The target is the protein component of ribonuclease P from Bacteroidota, possibly just one domain of it: MADNSGSPDLLFAQTFSKDEKLTSKKAISLLFKEGKSFFKYPYKLIYSVTPAESQLPKVLISIPKKNFKKAVDRNKLKRQTREIYRKNKFLFGQEEEKFIPNHLGFIYVGKEKEDFSVLERSIIKLLKMFISKSKK

The starting binder was a nanobody of 118 residues: QVQLVESGGGLVQAGGSLRLSCAASGSITNPDLMGWYRQAPGKQRDFLAVIQRDGQTDYADSVKGRFTISRDNAKNTAYLQMNSLKVEDTAVYYCAAFTILKGMRWYWGQGTQVTVSS

Co-folded model of the target and the binder:
């Protein structure tokens, strides 16, 4: 996948590269402490923005180990979450005047593994809620 | 030490109303989320409603329009107003609270029985 910084093509590429992963411990801690949020069961979306131009969000996916002791379950939820995000991040690029979050976190807060369709509806709704707030 | 204490459960006739309360105590102050789940015998625990610290809410489709969640941050308490109760609402109702900065975990109450008779 060619990296074309500043190009909206990456929003439409339906990929999820290592450059899009939020890995900095300091940045993750700040996101949890200072980030704004929306909720749509079974996800909580936490985000931060800056007024500077951002090309793509850095994304954290968190499946709390306390609720899911089996790694296979957590890994499946992570893969499903990544799939839904990468197919829908184009939504950030559909508005003429917009800001894109610099950091984005999906926290799974469900007690049980939900069906893929439930996960999908939640993530799409959360992305749309962020975009709707950004128009203001 | 963290405690969630539900109250307000009981027996009610179909069509009636109940208001559940959930007081959080101990080290949980103003949790990021407070919510309600329920579990009927032999079934998994179902999500009902959640409210964020800032007042944003979400509801399961099965209770939308009949149940209203609220919270009083000063009292560290969440409420579930349940109207137009049906026999199928009979279950144990669990309060839950979620924290991010204190280990990113759910805390659960012991549950309160709600029984709706015809």
């Amino acid at each position: 996948m060619a990296d074309n910084s500043g190009s909206p093509d990456l929003l439409f590429a339906q990929t999820f590269s290592k450059d899009e992963k939020l890995t900095s411990k300091k940045a993750i801690s700040l996101l949890f402490k200072e980030g704004k949020s929306f909720f749509k069961y079974p996800y909580k979306l936490i985000y931060s923005v800056t007024p500077a131009e951002s090309q793509l969000p850095k994304v954290l996916i968190s499946i709390p180990k306390k609720n899911f002791k089996k790694a296979v379950d957590r890994n499946k939820l992570k893969r499903q979450t990544r799939e839904i995000y990468r197919k829908n991040k184009f939504l950030f690029g559909q508005e003429e005047e917009k800001f894109i979050p610099n950091h984005l976190g999906f926290i799974y807060v469900g007690k049980e593994k939900e069906d893929f369709s439930v996960l999908e509806r939640s993530i799409i709704k959360l992305l749309k809620m962020f975009i709707s707030k950004s128009k203001k | 030490q963290v405690q969630l204490v539900e109250s307000g459960g009981g027996l009610v006739q179909a069509g009636g109303s109940l208001r559940l309360s959930c007081a959080a105590s101990g080290s949980i102050t103003n949790p990021d989320l407070m919510g309600w789940y329920r579990q009927a015998p032999g079934k998994q625990r179902d999500f009902l409603a959640v409210i964020q610290r800032d007042g944003q809410t979400d509801y399961a489709d099965s209770v939308k329009g009949r149940f209203t969640i609220s919270r009083d941050n000063a009292k560290n308490t969440a409420y579930l107003q349940m109207n137009s109760l049906k026999v199928e609402d009979t279950a144990v109702y669990y309060c839950a609270a979620f924290t991010i900065l204190k280990g990113m975990r759910w805390y659960w109450g012991q549950g309160t029985q709600v029984t709706v008779s015809s």

The site centred on strands of the target that carry Ser37, Phe38, Phe39, Lys40, Lys44 and Ile107. Around them lay helical residues, including Phe32, Lys66 and Asn67, and loop residues, including Tyr41, Pro64 and Val109. It was a surface of exposed hydrophobic side chains interspersed with lysines. The nanobody's CDR1 and CDR2 loops gathered around the target's Phe39, while CDR3 covered Phe32, Ile107 and Val109.

Residues are numbered sequentially along each chain, without an antibody numbering scheme. All structures and binding changes here are computational predictions, not observations. Each candidate was made from the best design so far, called the reference, and compared with it.

## Candidate 1: positions 50, 58 and 101

Replacing valine 50 with methionine, aspartate 58 with tryptophan and leucine 101 with isoleucine gave a predicted loss in binding. In the reference, Val50 lay against the target's Phe39, and Leu101 against its Phe32 and Lys33. Asp58 touched the target's Phe39 and Lys40, formed a salt bridge with that lysine and hydrogen-bonded to the backbone of Tyr41. The candidate could not be placed reliably on the target. Tryptophan cannot make the salt bridge, but any of the three replacements could have contributed.

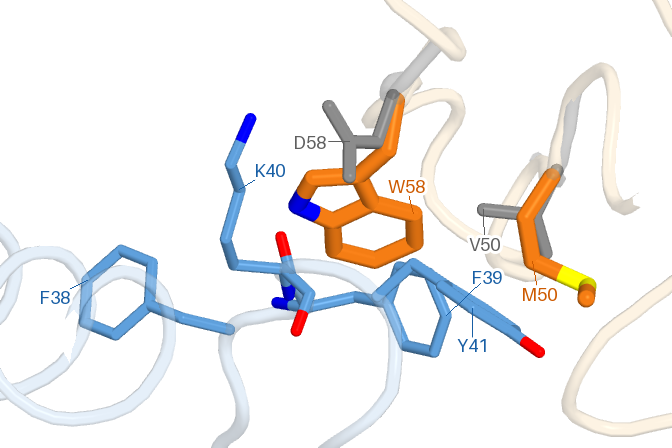
Aspartate 58 to tryptophan and valine 50 to methionine, overlaid on the reference pose, with old side chains in gray, new ones in orange and the target's Phe38, Phe39, Lys40 and Tyr41 in blue. Here and below, any dashes link polar atoms that lie close in one sampled model; some don't hold up in repeat predictions, and the text doesn't count them.

## Candidate 2: position 106

With tryptophan 106 changed to serine, predicted binding was weaker. This CDR3 tryptophan had rested on the target's Val109 and hydrogen-bonded to its backbone. No dependable pose emerged with serine, which probably has too little surface to cover the valine as the broad indole ring did.

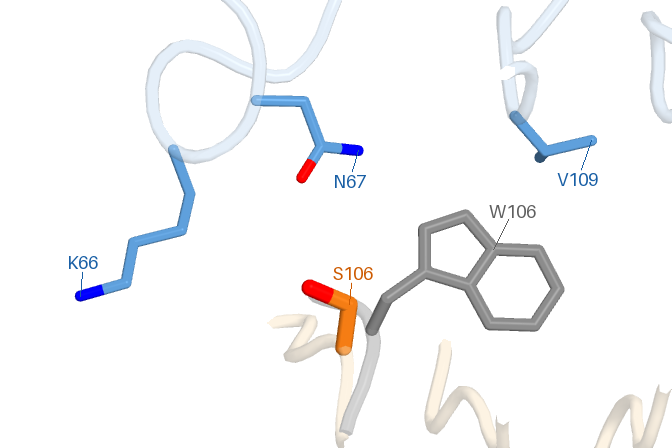
Tryptophan 106 to serine, overlaid on the reference pose beside the target's Lys66, Asn67 and Val109.

## Candidate 3: positions 101, 104 and 105

Leucine 101 to valine, methionine 104 to threonine and arginine 105 to leucine together produced a predicted loss. Leu101 and Met104 had both touched the target's Phe32, with Met104 also reaching Pro64 and Ile107, while Arg105 lay along the target's Lys66. The new binding position was uncertain. Shorter side chains at 101 and 104 may have uncovered the hydrophobic patch, though the individual effects cannot be separated.

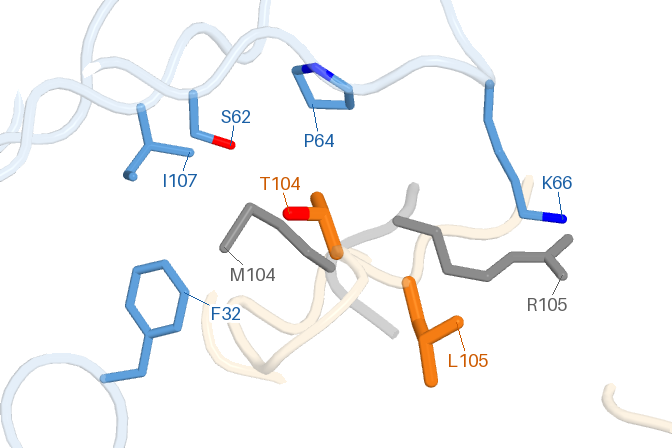
Methionine 104 to threonine and arginine 105 to leucine, with the target's Phe32, Ser62, Pro64, Lys66 and Ile107.

## Candidate 4: position 58

Changing aspartate 58 to proline weakened predicted binding. Proline has no charge to pair with the target's Lys40, and its side chain cannot hydrogen-bond to the backbone of Tyr41. Its ring also restricts the binder's own backbone. Either effect could explain why no convincing complex was found.

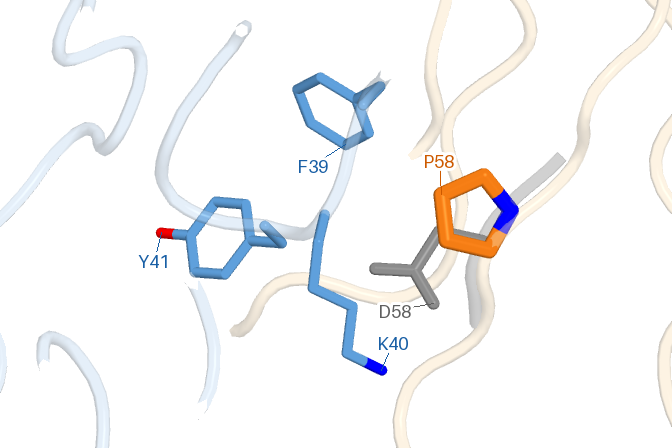
Aspartate 58 to proline, overlaid on the reference pose near the target's Phe39, Lys40 and Tyr41.

## Candidate 5: position 56

Glutamine 56 to proline led to a predicted loss. In CDR2, the glutamine had lain against the target's Phe38 and hydrogen-bonded to the backbone of Ser37. The candidate had no trustworthy pose. An exposed strand backbone suits a hydrogen-bonding partner, so proline may have removed a useful attachment or bent the loop.

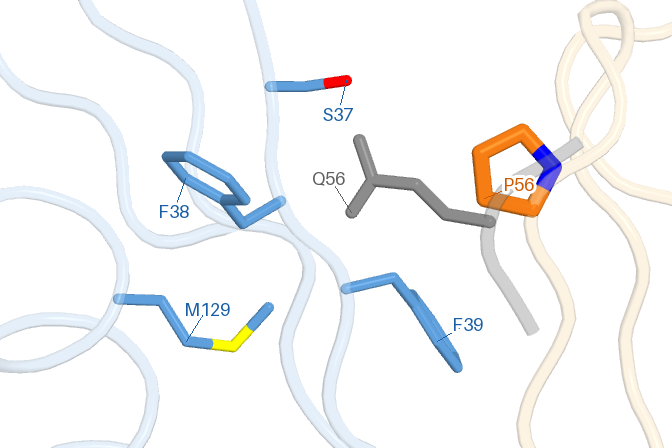
Glutamine 56 to proline, with the target's Ser37, Phe38, Phe39 and Met129.

## Candidate 6: position 58

Predicted binding was weaker when aspartate 58 became tyrosine, and the placement on the target was unresolved. Tyrosine can form hydrogen bonds, but it is bulky and neutral. Together with the proline result, this suggests that a compact acid is well matched to the target's Lys40 and the adjacent Tyr41 backbone.

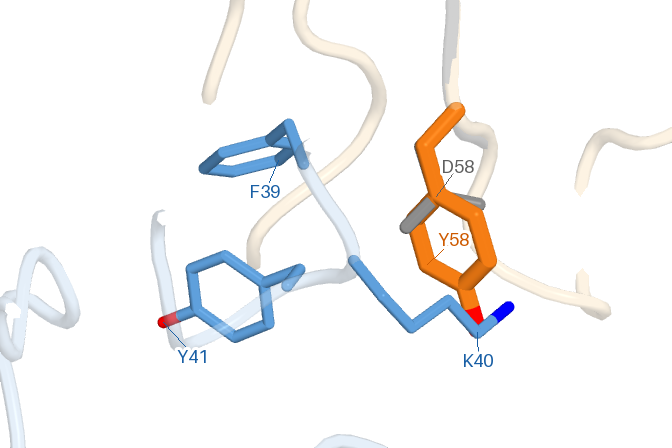
Aspartate 58 to tyrosine, overlaid on the reference pose next to the target's Phe39, Lys40 and Tyr41.

## Candidate 7: position 33

Replacing leucine 33 with phenylalanine brought a predicted loss. This CDR1 leucine had shared the target's Phe39 with the binder's Val50, Gln52 and Asp58. A larger, rigid ring may not fit among those neighbours, although without a reliable pose the crowding is only an inference.

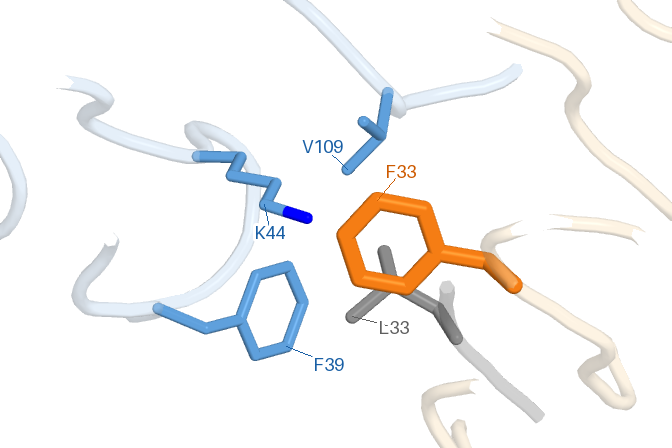
Leucine 33 to phenylalanine, with the target's Phe39, Lys44 and Val109.

## Candidate 8: position 101

Leucine 101 to serine made predicted binding weaker. The leucine had leaned on the target's Phe32 and Lys33, whose ring and hydrocarbon stem both suit a nonpolar partner. Small, polar serine offers little such surface, which may be why the candidate did not settle into a clear pose.

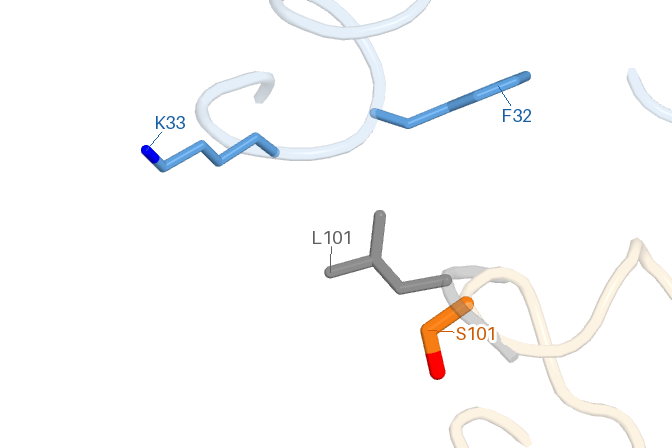
Leucine 101 to serine, beside the target's Phe32 and Lys33.

## Candidate 9: position 105

When arginine 105 became serine, predicted binding was essentially unchanged. Arginine had touched the target's Lys66, bringing like charges close together. Serine hydrogen-bonded to that lysine instead, and the binder's Trp106 gained contact with the target's Asn67. Better charge matching may have been offset by the loss of arginine's long contact surface. The starting design remained the reference.

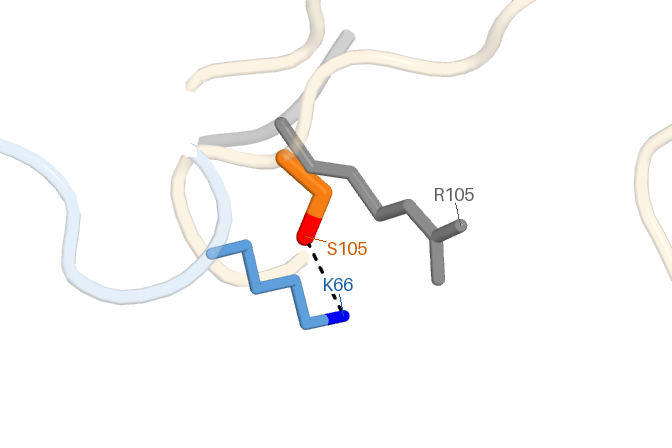
Arginine 105 to serine, next to the target's Lys66.

## Candidate 10: positions 98, 101 and 105

The combination of phenylalanine 98 to proline, leucine 101 to isoleucine and arginine 105 to isoleucine gave a predicted loss. Phe98 had covered the target's Ile107 and Val109, while the other two met its Phe32, Lys33 and Lys66. No reliable arrangement was found. Proline could have cost hydrophobic contact and reshaped CDR3, but its effect was not isolated.

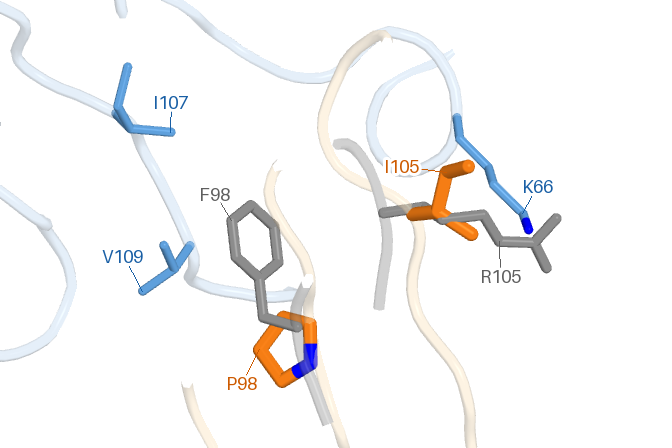
Phenylalanine 98 to proline and arginine 105 to isoleucine, with the target's Lys66, Ile107 and Val109.

## Candidate 11: positions 52, 58 and 101

With glutamine 52 changed to threonine, aspartate 58 to tyrosine and leucine 101 to tyrosine, predicted binding was weaker. Gln52 had touched the target's Phe39 and hydrogen-bonded to Ser37 and Lys44, while Asp58 paired with Lys40 and Leu101 met Phe32. The new pose was uncertain. Tyrosine 58 had already caused a predicted loss alone, so this says little about the other two replacements.

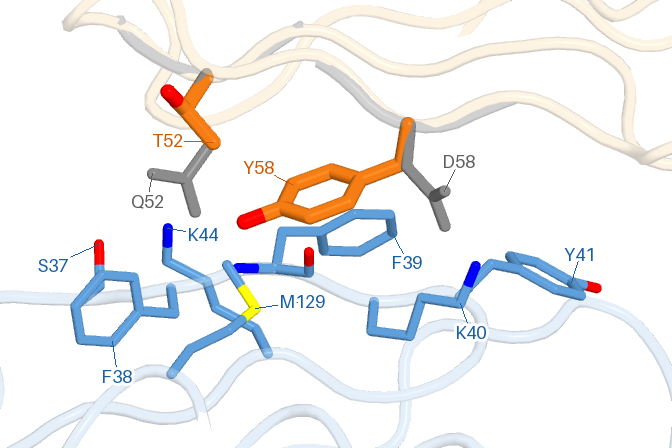
Aspartate 58 to tyrosine and glutamine 52 to threonine, overlaid on the reference pose with the target's Ser37 through Tyr41, Lys44 and Met129.

## Candidate 12: position 98

Replacing phenylalanine 98 with tryptophan gave a predicted gain. The larger ring kept the contacts with the target's Ile107 and Val109 and extended to Lys44, which the binder's Ile100 no longer touched. Tryptophan probably covered this hydrophobic stretch more fully. This candidate became the reference.

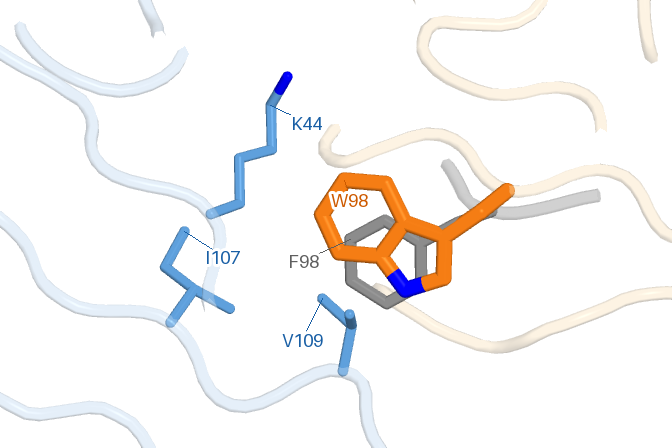
Phenylalanine 98 to tryptophan, with the target's Lys44, Ile107 and Val109.

## Candidate 13: position 105

Arginine 105 to glycine produced a large predicted loss. Arginine had rested against the target's Lys66, and the glycine variant could not be positioned with confidence. Serine had been tolerated in the starting design, so a positive charge seems unnecessary here. Removing the side chain entirely may have left this version of CDR3 too flexible.

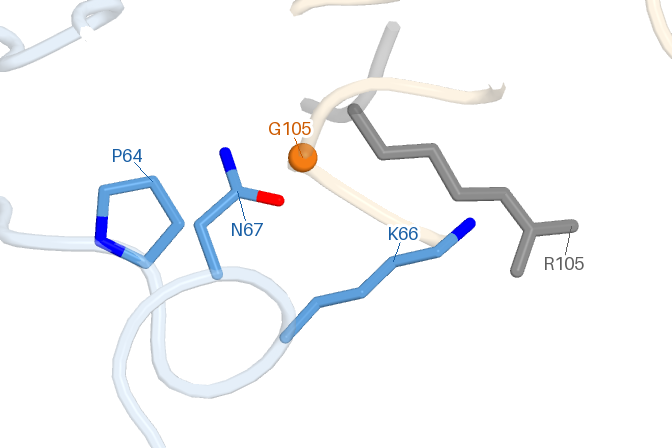
Arginine 105 to glycine, near the target's Pro64, Lys66 and Asn67.

## Candidate 14: position 104

Predicted binding was much weaker with methionine 104 changed to serine. Methionine's long, adaptable side chain had spanned the target's Phe32, Pro64 and Ile107. Serine gave no dependable pose, suggesting that this reference relied on methionine to fill that nonpolar space.

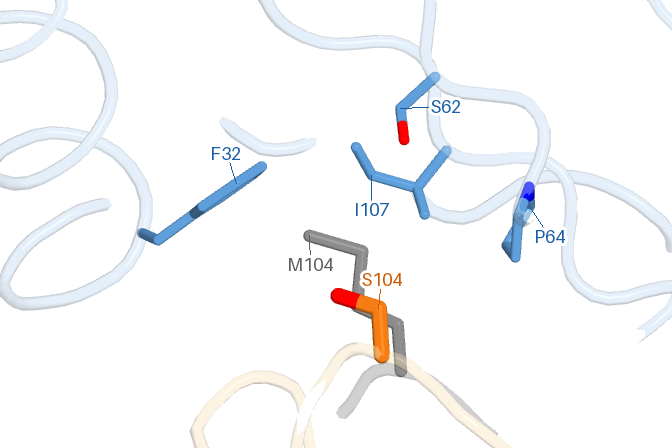
Methionine 104 to serine, with the target's Phe32, Ser62, Pro64 and Ile107.

## Candidate 15: position 99

Changing threonine 99 to leucine strengthened predicted binding. Neither side chain made lasting contact with the target, so the contacts do not explain the result. Leucine might support CDR3 from within the nanobody. It joined Trp98 in the new reference.

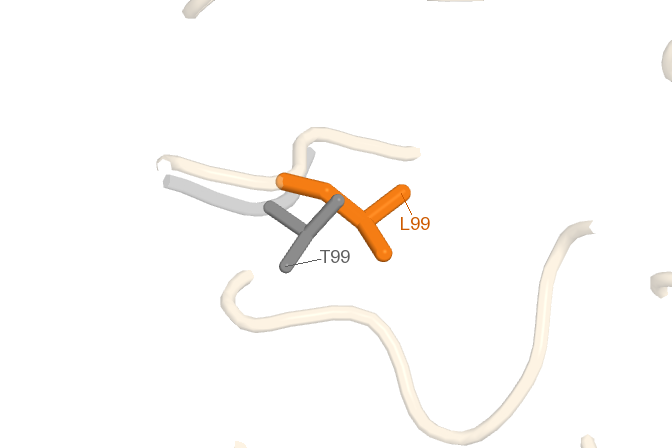
Threonine 99 to leucine, with no target residue close enough to draw.

## Candidate 16: position 102

Lysine 102 to arginine resulted in a predicted loss. The replacement preserved the positive charge, and neither residue touched the target consistently. The contacts offer no explanation, and the reference kept its lysine.

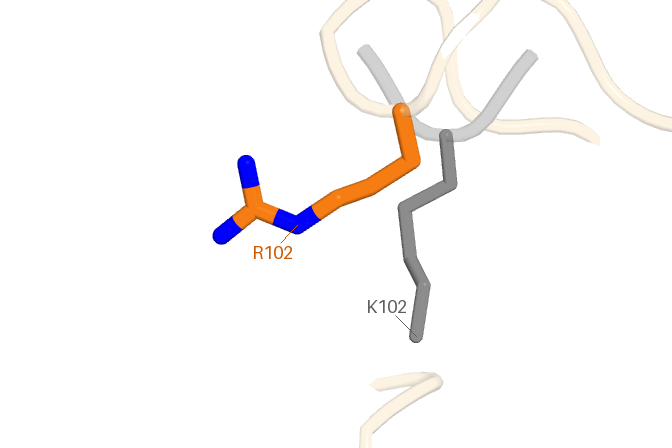
Lysine 102 to arginine, too far from the target for any of its residues to appear.

## Candidate 17: positions 52, 104 and 105

Glutamine 52 to leucine, methionine 104 to serine and arginine 105 to glycine together gave a predicted gain and became the reference. Leu52 kept contact with the target's Phe39 but gave up glutamine's hydrogen bonds to Ser37 and Lys44. Where Met104 had lain against the target's Phe32 and Pro64, Ser104 only grazed Pro64 and Lys66. Gly105 just brushed the target's Lys66 and Asn67, in place of arginine's fuller contact with the lysine.

Other contacts shifted too. The binder's Asp32 formed a salt bridge with the target's Lys44, and its framework Tyr37 hydrogen-bonded to the backbone of Val109. The binder's Trp98 exchanged the target's Lys44 for Pro64, and its Ile100 lost contact with the target's Ile107.

Ser104 and Gly105 had each caused a large predicted loss alone, before Leu99 was present. Their effects therefore seem to depend on the surrounding sequence, perhaps because the combination let the nanobody sit differently. Leucine suits the target's Phe39 chemically, but it was never tried alone at 52 and cannot take the credit.

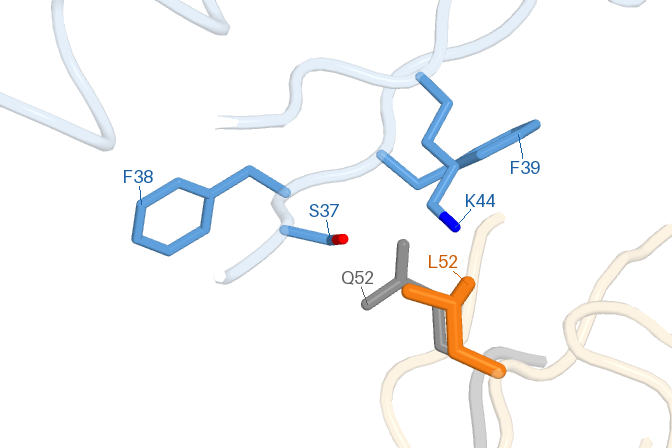
Glutamine 52 to leucine, with the target's Ser37, Phe38, Phe39 and Lys44.

## The resulting design

The best design overall was candidate 17, carrying Leu52, Trp98, Leu99, Ser104 and Gly105: QVQLVESGGGLVQAGGSLRLSCAASGSITNPDLMGWYRQAPGKQRDFLAVILRDGQTDYADSVKGRFTISRDNAKNTAYLQMNSLKVEDTAVYYCAAWLILKGSGWYWGQGTQVTVSS

Its predicted binding was much stronger than that of the starting nanobody, and its interface was modelled with confidence.

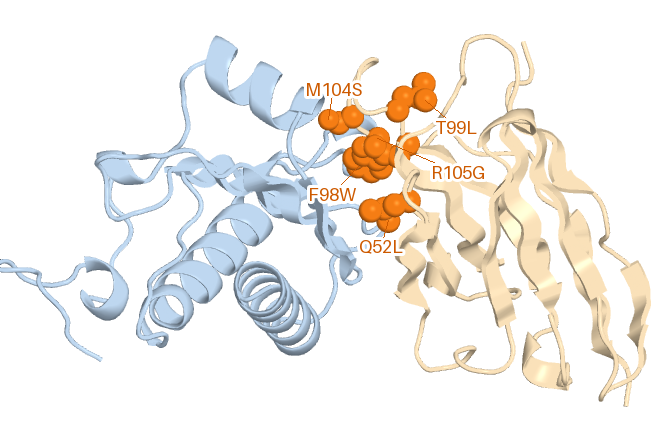
The final complex, with the target in pale blue, the binder in pale orange and the side chains that differ from the start as orange spheres.

## What this target wants

The predictions favor hydrophobic cover on two patches. The target's Phe39 was met by aliphatic side chains at binder positions 33, 50 and 52. Its Pro64, Ile107 and Val109 were covered by tryptophan at 98, with another tryptophan at 106 on Val109. Nearby, the binder's Ile100 lay against the target's Phe32.

They also favor acidic partners for the target's lysines, with the binder's Asp58 at Lys40 and, in the final design, its Asp32 at Lys44. Exposed target backbone took hydrogen bonds from the binder's Gln56 and Asp58 around the first patch, and from its Tyr37 and Trp106 at the second. Away from direct contact, leucine was preferred to threonine at binder position 99, and lysine to arginine at 102.

The predictions argue against proline at binder positions 56 or 58, trading Asp58 for an aromatic residue, phenylalanine at 33, and serine at 101 or 106. Serine at 104 and glycine at 105 were favored only together, alongside Leu52 and Leu99, and are best treated as part of that combination.